Q: The target is large ribosomal subunit protein mL49 from Tuber.

Target sequence: MLPTTNCYIVQRKIEPLPYFVHRTENNNFPVYQEYKAGGNKLQTRIRRVEGNLQFLRDQIESALRMEKGQVKISSLAGHVIVKGRRRDEIVRFLSDLGF

Starting binder: GEILSNNERDLLTHQVENVKDDMAEIRLKMKKFAKKYGKGSRRYIRAKRLLIRLARLHRIMKRMVKKPRIDLRRYRRLHRRARRVVRRIYRLLQ

Here is the predicted structure of the unmutated complex.
């Protein structure tokens, strides 16, 4: 089936996202549970995001049913920061999107 | 020292990169703070001193995570100290 292998590639009707999340060199999602700087409040950070950070923030708010202000953007670092211990949920969300 | 799994090494690498990112943000905040209050202000001078200390902690941590074996007890102590220094600088630059 050499000449038809390209024909067997599943074409996906996926609208391209206006952002991309790059995996680490060890092929892990760049999603980390941490404490807010110097405090005892938990948050989850998504690193290695290119493109429209606001779009990703809004998607996470909707998918995790979070209220406004619970997902933030670090403009300087280009990260998305989610209130609470949400690593597993965010990893699943990114995995489901195909990252 | 201990040999880390790939997942553990990714975590430590993230923590080192987090400190680097905090230092970059602090430099930007210090530039804005200096415009408003001057480089001679007490809070600016103290923040700069703490930033120098933070840079040393970052350098040590960065070297440690590159080695195949890591003294995790020492690394965790340094990381906690770096986190406290970051907090103190942010409080000074309010």
């Amino acid at each position: 089936m050499l000449p038809t292998t390209n024909c067997y590639i599943v074409q996906r009707k996926i609208e391209p996202l206006p952002y991309f999340v790059h995996r680490t060199e060890n092929n892990n999602f760049p999603v980390y549970q941490e404490y807010k700087a110097g405090g005892n409040k938990l948050q989850t950070r998504i690193r290695r995001v290119e493109g429209n950070l606001q779009f990703l923030r809004d998607q996470i708010e909707s998918a995790l049913r979070m209220e406004k202000g619970q997902v933030k953007i670090s403009s300087l670092a280009g990260h998305v920061i989610v209130k609470g211990r949400r690593r597993d949920e965010i990893v699943r969300f990114l995995s489901d999107l195909g990252f | 020292g201990e040999i880390l799994s790939n997942n553990e090494r990714d975590l430590l690498t993230h923590q080192v990169e987090n400190v680097k990112d905090d230092m970059a943000e602090i430099r930007l905040k210090m530039k804005k703070f200096a415009k408003k209050y001057g480089k001679g202000s007490r809070r600016y001078i103290r923040a700069k001193r703490l930033l120098i200390r933070l840079a040393r902690l970052h350098r040590i941590m960065k070297r440690m995570v590159k080695k195949p074996r890591i003294d995790l007890r020492r690394y965790r102590r340094l990381h906690r100290r770096a986190r406290r220094v970051v907090r103190r600088i942010y409080r000074l630059l309010q």

A: Structures and outcomes here are all computed predictions, with nothing measured in a lab.

Q: The first variant changes the binder's asparagine 6 to glycine, asparagine 7 to phenylalanine, glutamate 17 to aspartate and arginine 87 to glutamine. What do the old residues touch?

A: Asn6 rests against target Asn26, Asn7 hydrogen-bonds to target Asn28, and Glu17 forms a salt bridge with target Arg47, all from helix 1. Binder Arg87, on helix 3, meets target Gly38. The variant is a better predicted binder and becomes the reference. Gly6 makes a backbone hydrogen bond to Asn26, Asp17 only grazes Arg47, and Gln87 stays against Gly38. Phe7 lies across the target's Asn28, Tyr32 and Arg87, plausibly burying more surface, though no edit is isolated.

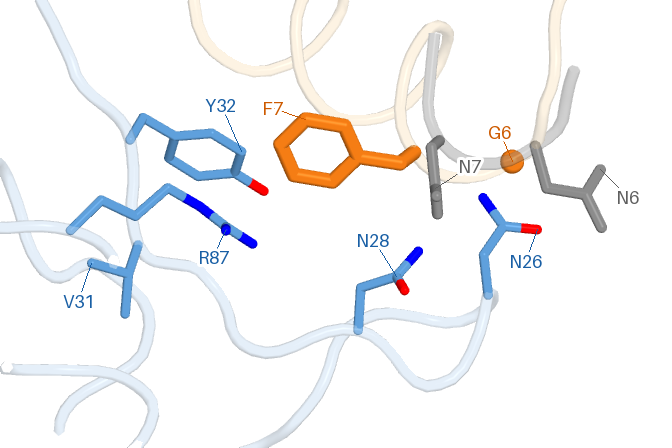
Asparagine 7 to phenylalanine and asparagine 6 to glycine near Asn26, Asn28 and Tyr32, with old side chains gray, new ones orange and target residues blue. Each close-up shows one of several predicted models, with close polar atoms joined by dashes; some don't hold up in repeat predictions, and the text doesn't count them.

Q: What about phenylalanine 7 to asparagine, aspartate 17 to glutamate and alanine 24 to lysine? These give up the ring, lengthen the acid near target Arg47 and alter a position without steady contact.

A: The result is a far poorer predicted binder. Asn7 hydrogen-bonds to target Asn28, Glu17 fails to regain its salt bridge, and Lys24 reaches target Leu76. Losing the ring probably contributes.

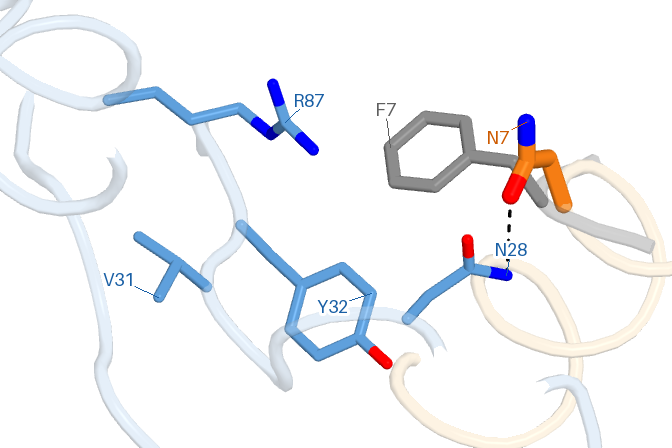
Phenylalanine 7 to asparagine beside target Asn28, Tyr32 and Arg87.

Q: Next come glycine 6 to valine, leucine 11 to proline, histidine 14 to phenylalanine and glutamine 87 to arginine. Leu11 grazes target Tyr32; His14 contacts the target's Tyr32, Arg45 and Arg47 and hydrogen-bonds to Glu34 and Arg47.

A: This is a much poorer predicted binder, with no reliable placement on the target. Proline may disrupt helix 1, and phenylalanine cannot make histidine's hydrogen bonds.

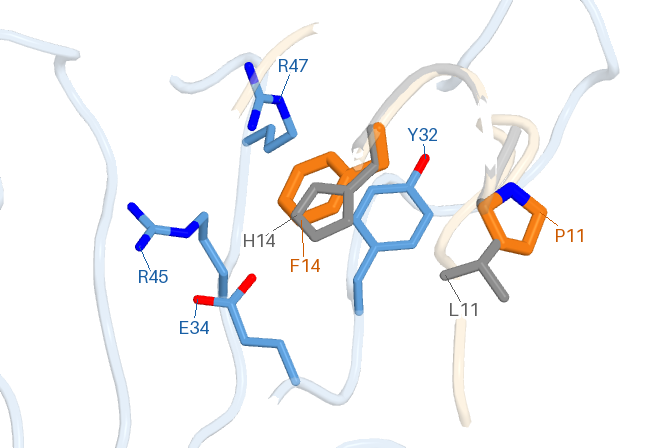
Histidine 14 to phenylalanine and leucine 11 to proline, overlaid on the reference pose near target Tyr32, Glu34 and Arg47.

Q: And leucine 11 to glycine, leucine 28 to isoleucine and arginine 83 to alanine? Leu28 leans on target Leu76, and Arg83 brushes target Tyr35.

A: That makes a poorer predicted binder. Gly11 still grazes Tyr32, but Ile28 and Ala83 have no steady contact, and Phe7 leaves target Asn28. Lost hydrophobic contact and a helix loosened by glycine may both matter.

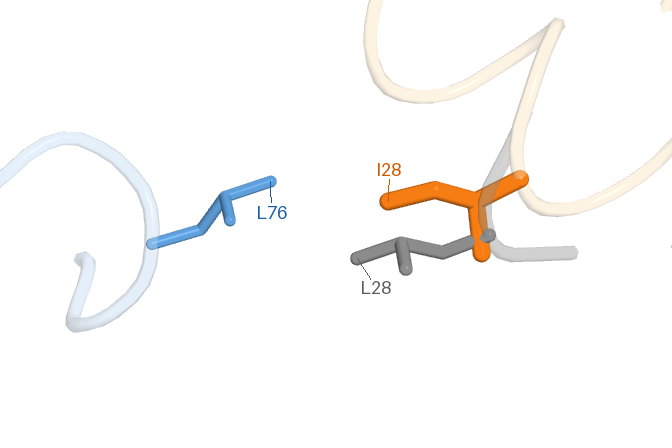
Leucine 28 to isoleucine beside target Leu76.

Q: How about glycine 6 to tyrosine, aspartate 10 to histidine, glutamate 25 to phenylalanine and arginine 83 to alanine? Asp10 hydrogen-bonds to the target's Thr24, Asn26 and Asn28; Glu25 skims target Leu76.

A: It is a far poorer predicted binder, and its position is uncertain. A small carboxylate accepts several hydrogen bonds from that polar loop, which histidine probably cannot match.

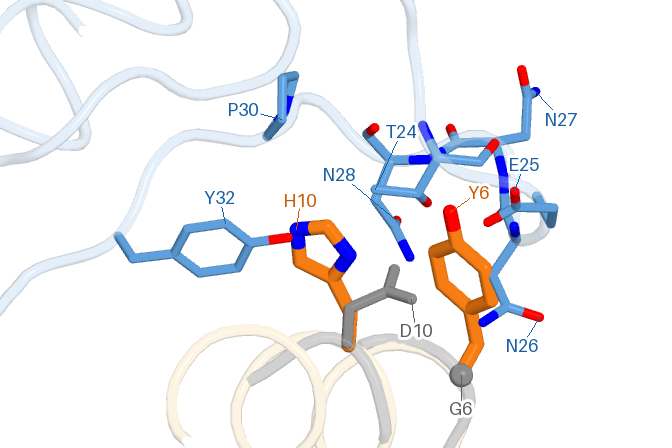
Aspartate 10 to histidine and glycine 6 to tyrosine, overlaid on the reference pose near target Thr24, Asn26 and Asn28.

Q: What follows from phenylalanine 7 to aspartate, aspartate 21 to proline and arginine 83 to tryptophan? Asp21 forms a salt bridge with target Arg47.

A: A much poorer predicted binder, with no dependable pose. The ring and the bridging charge both disappear, and proline may kink the helix.

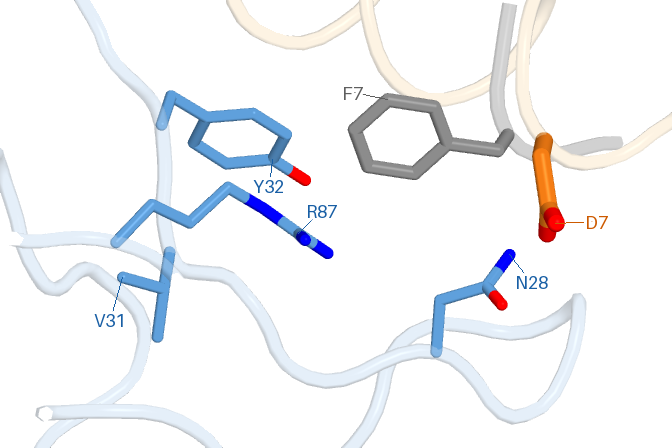
Phenylalanine 7 to aspartate, overlaid on the reference pose near target Asn28, Tyr32 and Arg87.

Q: Take aspartate 21 to glycine, glutamate 25 to arginine and glutamine 87 to tyrosine, at the contacts with the target's Arg47, Leu76 and Gly38.

A: The variant is a far poorer predicted binder and cannot be placed confidently. Removing two acids and adding a base probably suits the positive Arg47 badly.

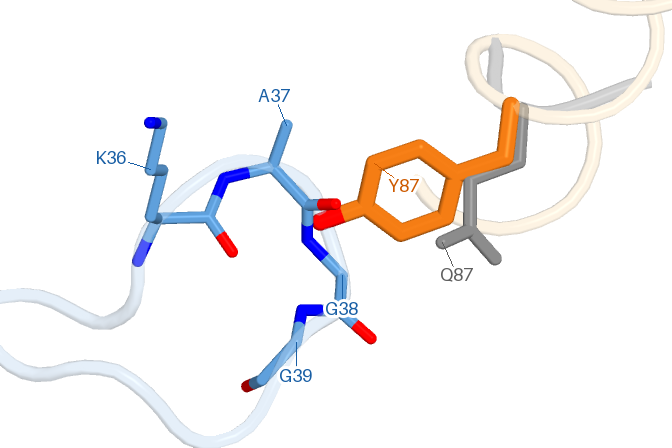
Glutamine 87 to tyrosine, overlaid on the reference pose near target Ala37 and Gly38.

Q: What of aspartate 10 to asparagine, histidine 14 to glutamate, glutamate 25 to tryptophan and arginine 83 to serine? The first two supply hydrogen bonds to the target's loop and strands.

A: They give a much poorer predicted binder, without a settled pose. Asparagine swaps an acceptor for a donor, and Glu14 may repel target Glu34.

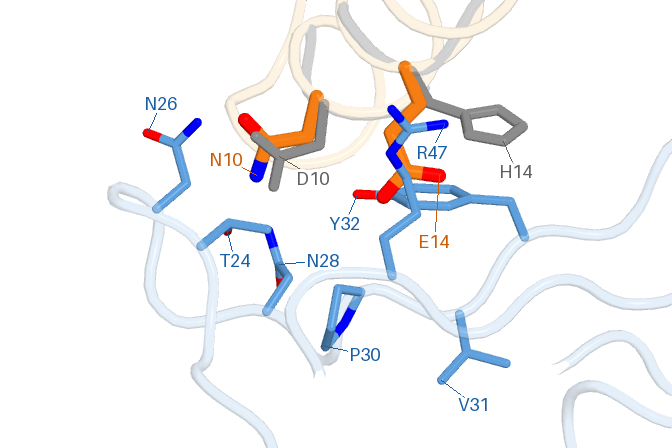
Histidine 14 to glutamate and aspartate 10 to asparagine, overlaid on the reference pose near target Asn26, Tyr32 and Arg47.

Q: And leucine 11 to isoleucine, aspartate 21 to glutamine and glutamate 25 to valine, facing the target's Tyr32, Arg47 and Leu76?

A: This too is a far poorer predicted binder, with uncertain placement. Neutral glutamine cannot form the salt bridge, a likely cause.

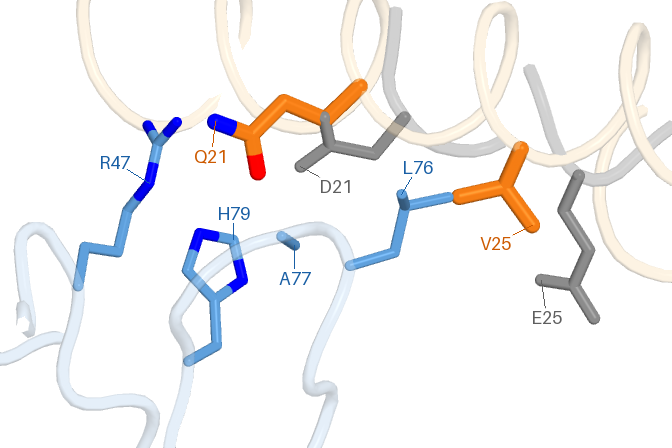
Aspartate 21 to glutamine and glutamate 25 to valine near target Arg47 and Leu76.

Q: Now asparagine 18 to aspartate, aspartate 21 to serine and arginine 83 to leucine. Asn18 hydrogen-bonds to the target's Glu34 and Arg47.

A: A far poorer predicted binder results, lacking a trustworthy pose. An amide can donate to the acid and accept from the base; aspartate probably repels Glu34, while serine forfeits the salt bridge.

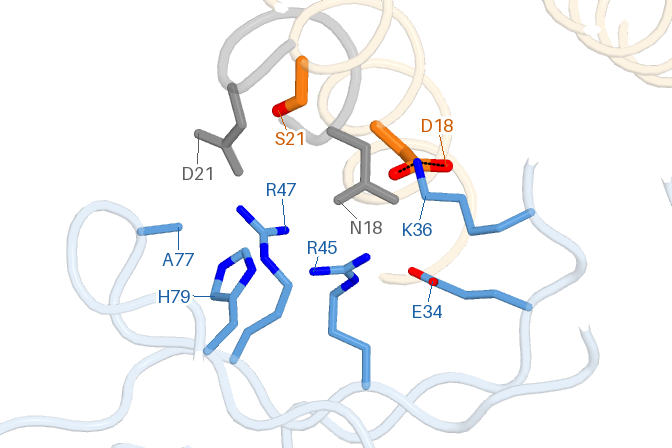
Asparagine 18 to aspartate and aspartate 21 to serine near target Glu34 and Arg47.

Q: What about phenylalanine 7 to asparagine, arginine 53 to lysine and glutamine 87 to arginine? Two restore starting residues, by target Asn28 and Gly38; Arg53, on helix 2, has no steady contact.

A: It is a poorer predicted binder. Asn7 hydrogen-bonds to Asn28, binder Arg87 meets Gly38, and Lys53 stays clear. This again suggests the ring offers more than that hydrogen bond.

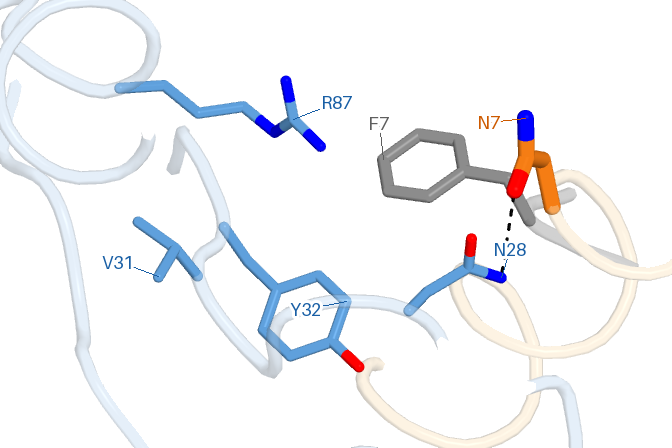
Phenylalanine 7 to asparagine near target Asn28, Val31 and Tyr32.

Q: Consider glycine 6 to asparagine, phenylalanine 7 to aspartate, leucine 11 to glutamine and arginine 83 to leucine, along the target's Asn26, Asn28, Tyr32 and Tyr35.

A: That is a much poorer predicted binder, with no clear docking position. The starting design accommodates Asn6, so suspicion falls more on the two polar replacements beside Tyr32.

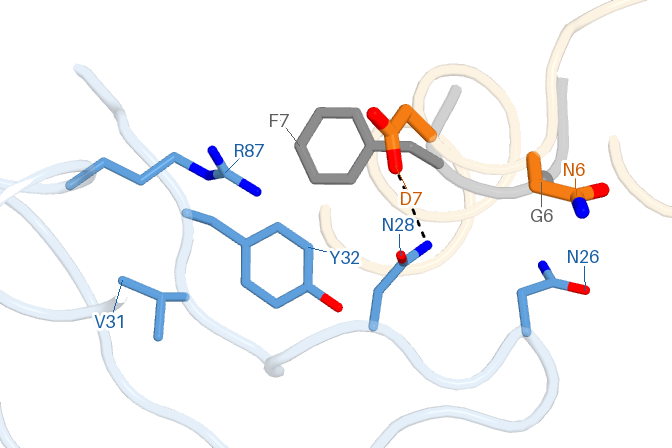
Phenylalanine 7 to aspartate and glycine 6 to asparagine near target Asn26, Asn28 and Tyr32.

Q: And leucine 11 to isoleucine, aspartate 17 to methionine, aspartate 21 to glutamine and glutamate 25 to tyrosine? Both aspartates face target Arg47.

A: The combination is a far poorer predicted binder, its pose unresolved. Stripping negative charge from around Arg47 may be responsible.

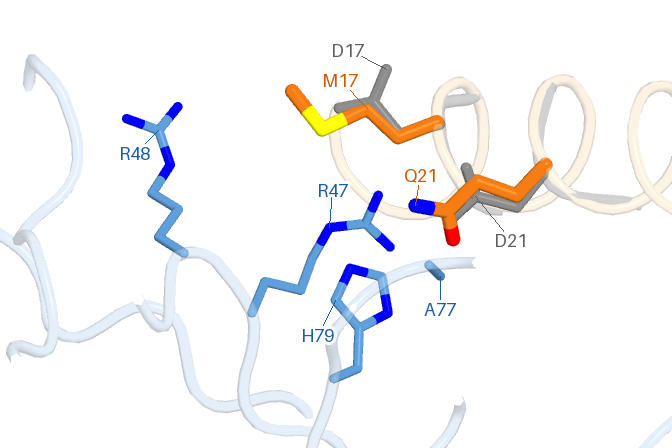
Aspartate 21 to glutamine and aspartate 17 to methionine, overlaid on the reference pose near target Arg47.

Q: How do glycine 6 to lysine, aspartate 10 to threonine and glutamate 25 to asparagine fare? The first two positions hold the target's Asn26 loop.

A: They make a much poorer predicted binder that lacks a reliable pose. Threonine's hydroxyl probably cannot replace the carboxylate's hydrogen bonds.

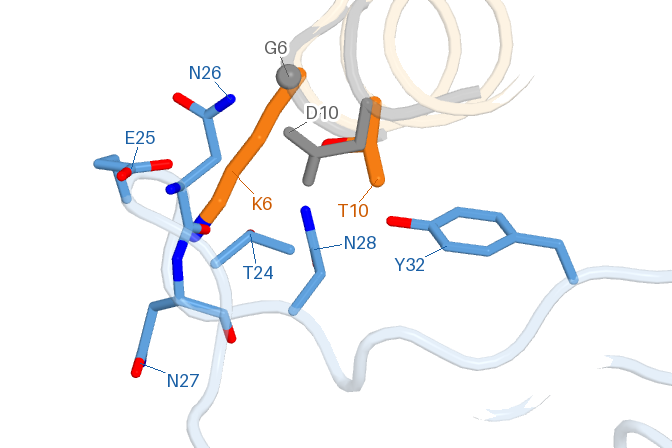
Aspartate 10 to threonine and glycine 6 to lysine, overlaid on the reference pose near target Thr24, Asn26 and Asn28.

Q: What about glycine 6 to glutamate, aspartate 21 to glutamate, arginine 83 to methionine and glutamine 87 to threonine? Target Arg47's salt-bridge partner keeps its charge.

A: The variant is a far poorer predicted binder, with doubtful placement. Length may matter as well as charge at position 21, though the other edits could be responsible.

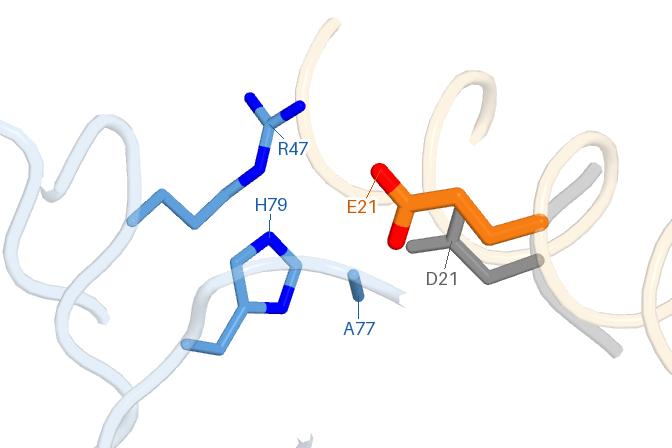
Aspartate 21 to glutamate near target Arg47 and His79.

Q: Then aspartate 10 to glutamate, asparagine 18 to lysine, glutamate 25 to arginine and glutamine 87 to isoleucine? The first two hydrogen-bond to the target's loop and its Glu34–Arg47 pair, respectively.

A: These yield a much poorer predicted binder and no firm pose. Glutamate may overshoot the loop, and lysine may repel Arg47.

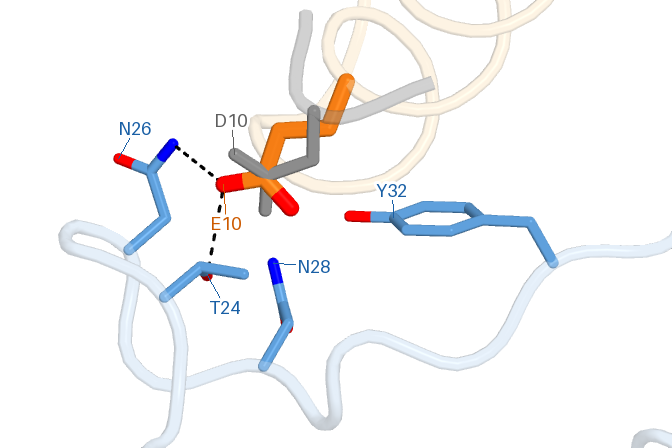
Aspartate 10 to glutamate near target Thr24, Asn26 and Asn28.

Q: And leucine 11 to isoleucine, lysine 31 to arginine and tyrosine 75 to phenylalanine? Leu11 grazes target Tyr32; the others have no steady contact.

A: This is a far better predicted binder and becomes the reference. Ile11 now sits firmly against Tyr32, perhaps because it branches nearer the backbone. Arg31 and Phe75 remain off the interface but could help indirectly. Both earlier Ile11 variants also lose Asp21 and Glu25, which may mask any benefit.

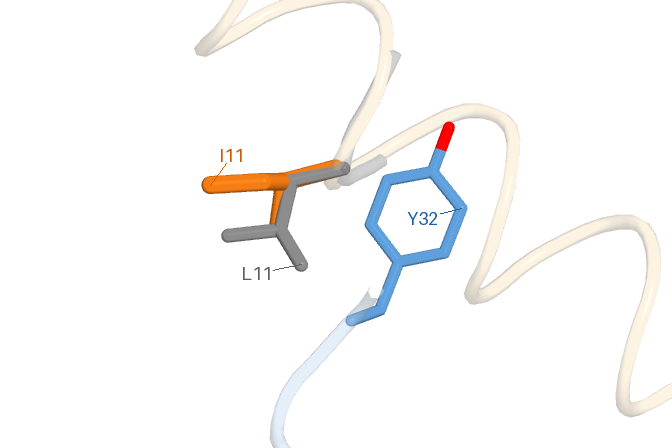
Leucine 11 to isoleucine beside target Tyr32.

Q: What about aspartate 10 to threonine, isoleucine 11 to tryptophan, histidine 14 to glutamine and glutamine 87 to valine? The first three span the target's loop, Tyr32 and Glu34; Gln87 now just brushes target Ala37 and Gly38.

A: It is a far poorer predicted binder, impossible to place confidently. Two hydrogen-bonding anchors change, and tryptophan may crowd Tyr32.

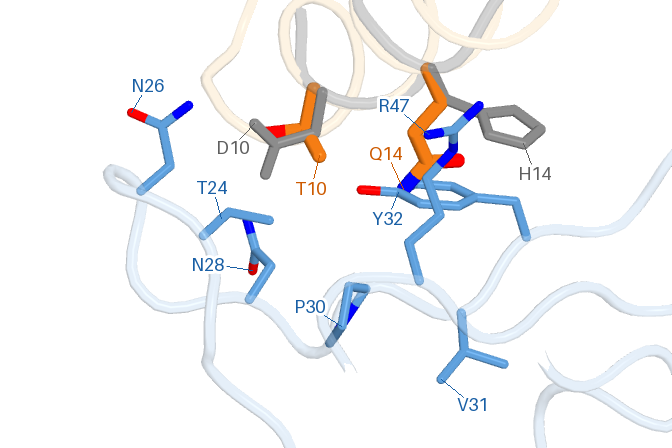
Histidine 14 to glutamine and aspartate 10 to threonine, overlaid on the reference pose near target Asn26, Tyr32 and Arg47.

Q: And glycine 6 to arginine, aspartate 10 to glutamate and leucine 28 to methionine, at the contacts with the target's Asn26 loop and Leu76?

A: A much poorer predicted binder emerges, without a credible pose. Longer side chains may not fit against the loop.

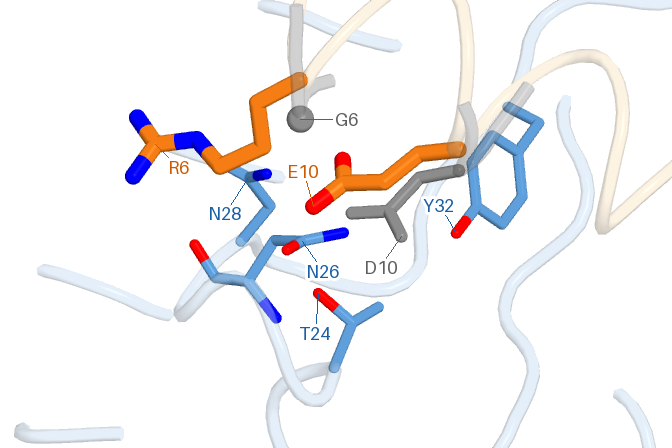
Aspartate 10 to glutamate and glycine 6 to arginine, overlaid on the reference pose near target Thr24, Asn26 and Asn28.

Q: Which design is best overall?

A: The reference carrying Gly6, Phe7, Ile11, Asp17, Arg31, Phe75 and Gln87 is a far better predicted binder than the start, with a confidently modelled interface.

Final binder: GEILSGFERDILTHQVDNVKDDMAEIRLKMRKFAKKYGKGSRRYIRAKRLLIRLARLHRIMKRMVKKPRIDLRRFRRLHRRARRVVQRIYRLLQ

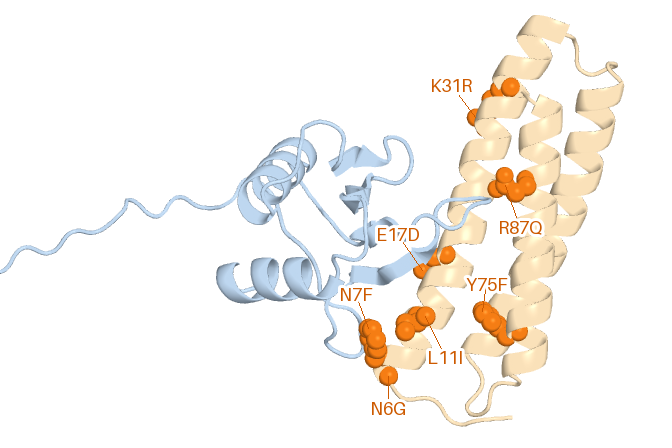
The final complex, with the target pale blue, the binder pale orange and side chains differing from the start as orange spheres.

Q: What does this target want from a binder?

A: The predictions favor one face of helix 1. Against the target's Thr24–Asn28 loop, they favor a short acid at binder position 10, glycine at 6 and an aromatic ring at 7. A branched hydrophobic residue at 11 suits target Tyr32. His14 and Asn18 hydrogen-bond to the target's Glu34 and Arg47, Asp21 pairs with Arg47, and Leu28 covers target Leu76.

They disfavor prolines in this helix, lost negative charge near Arg47, and replacing Asp10 or Asp21, even with glutamate. Since every variant combines edits, each single-position preference remains an inference.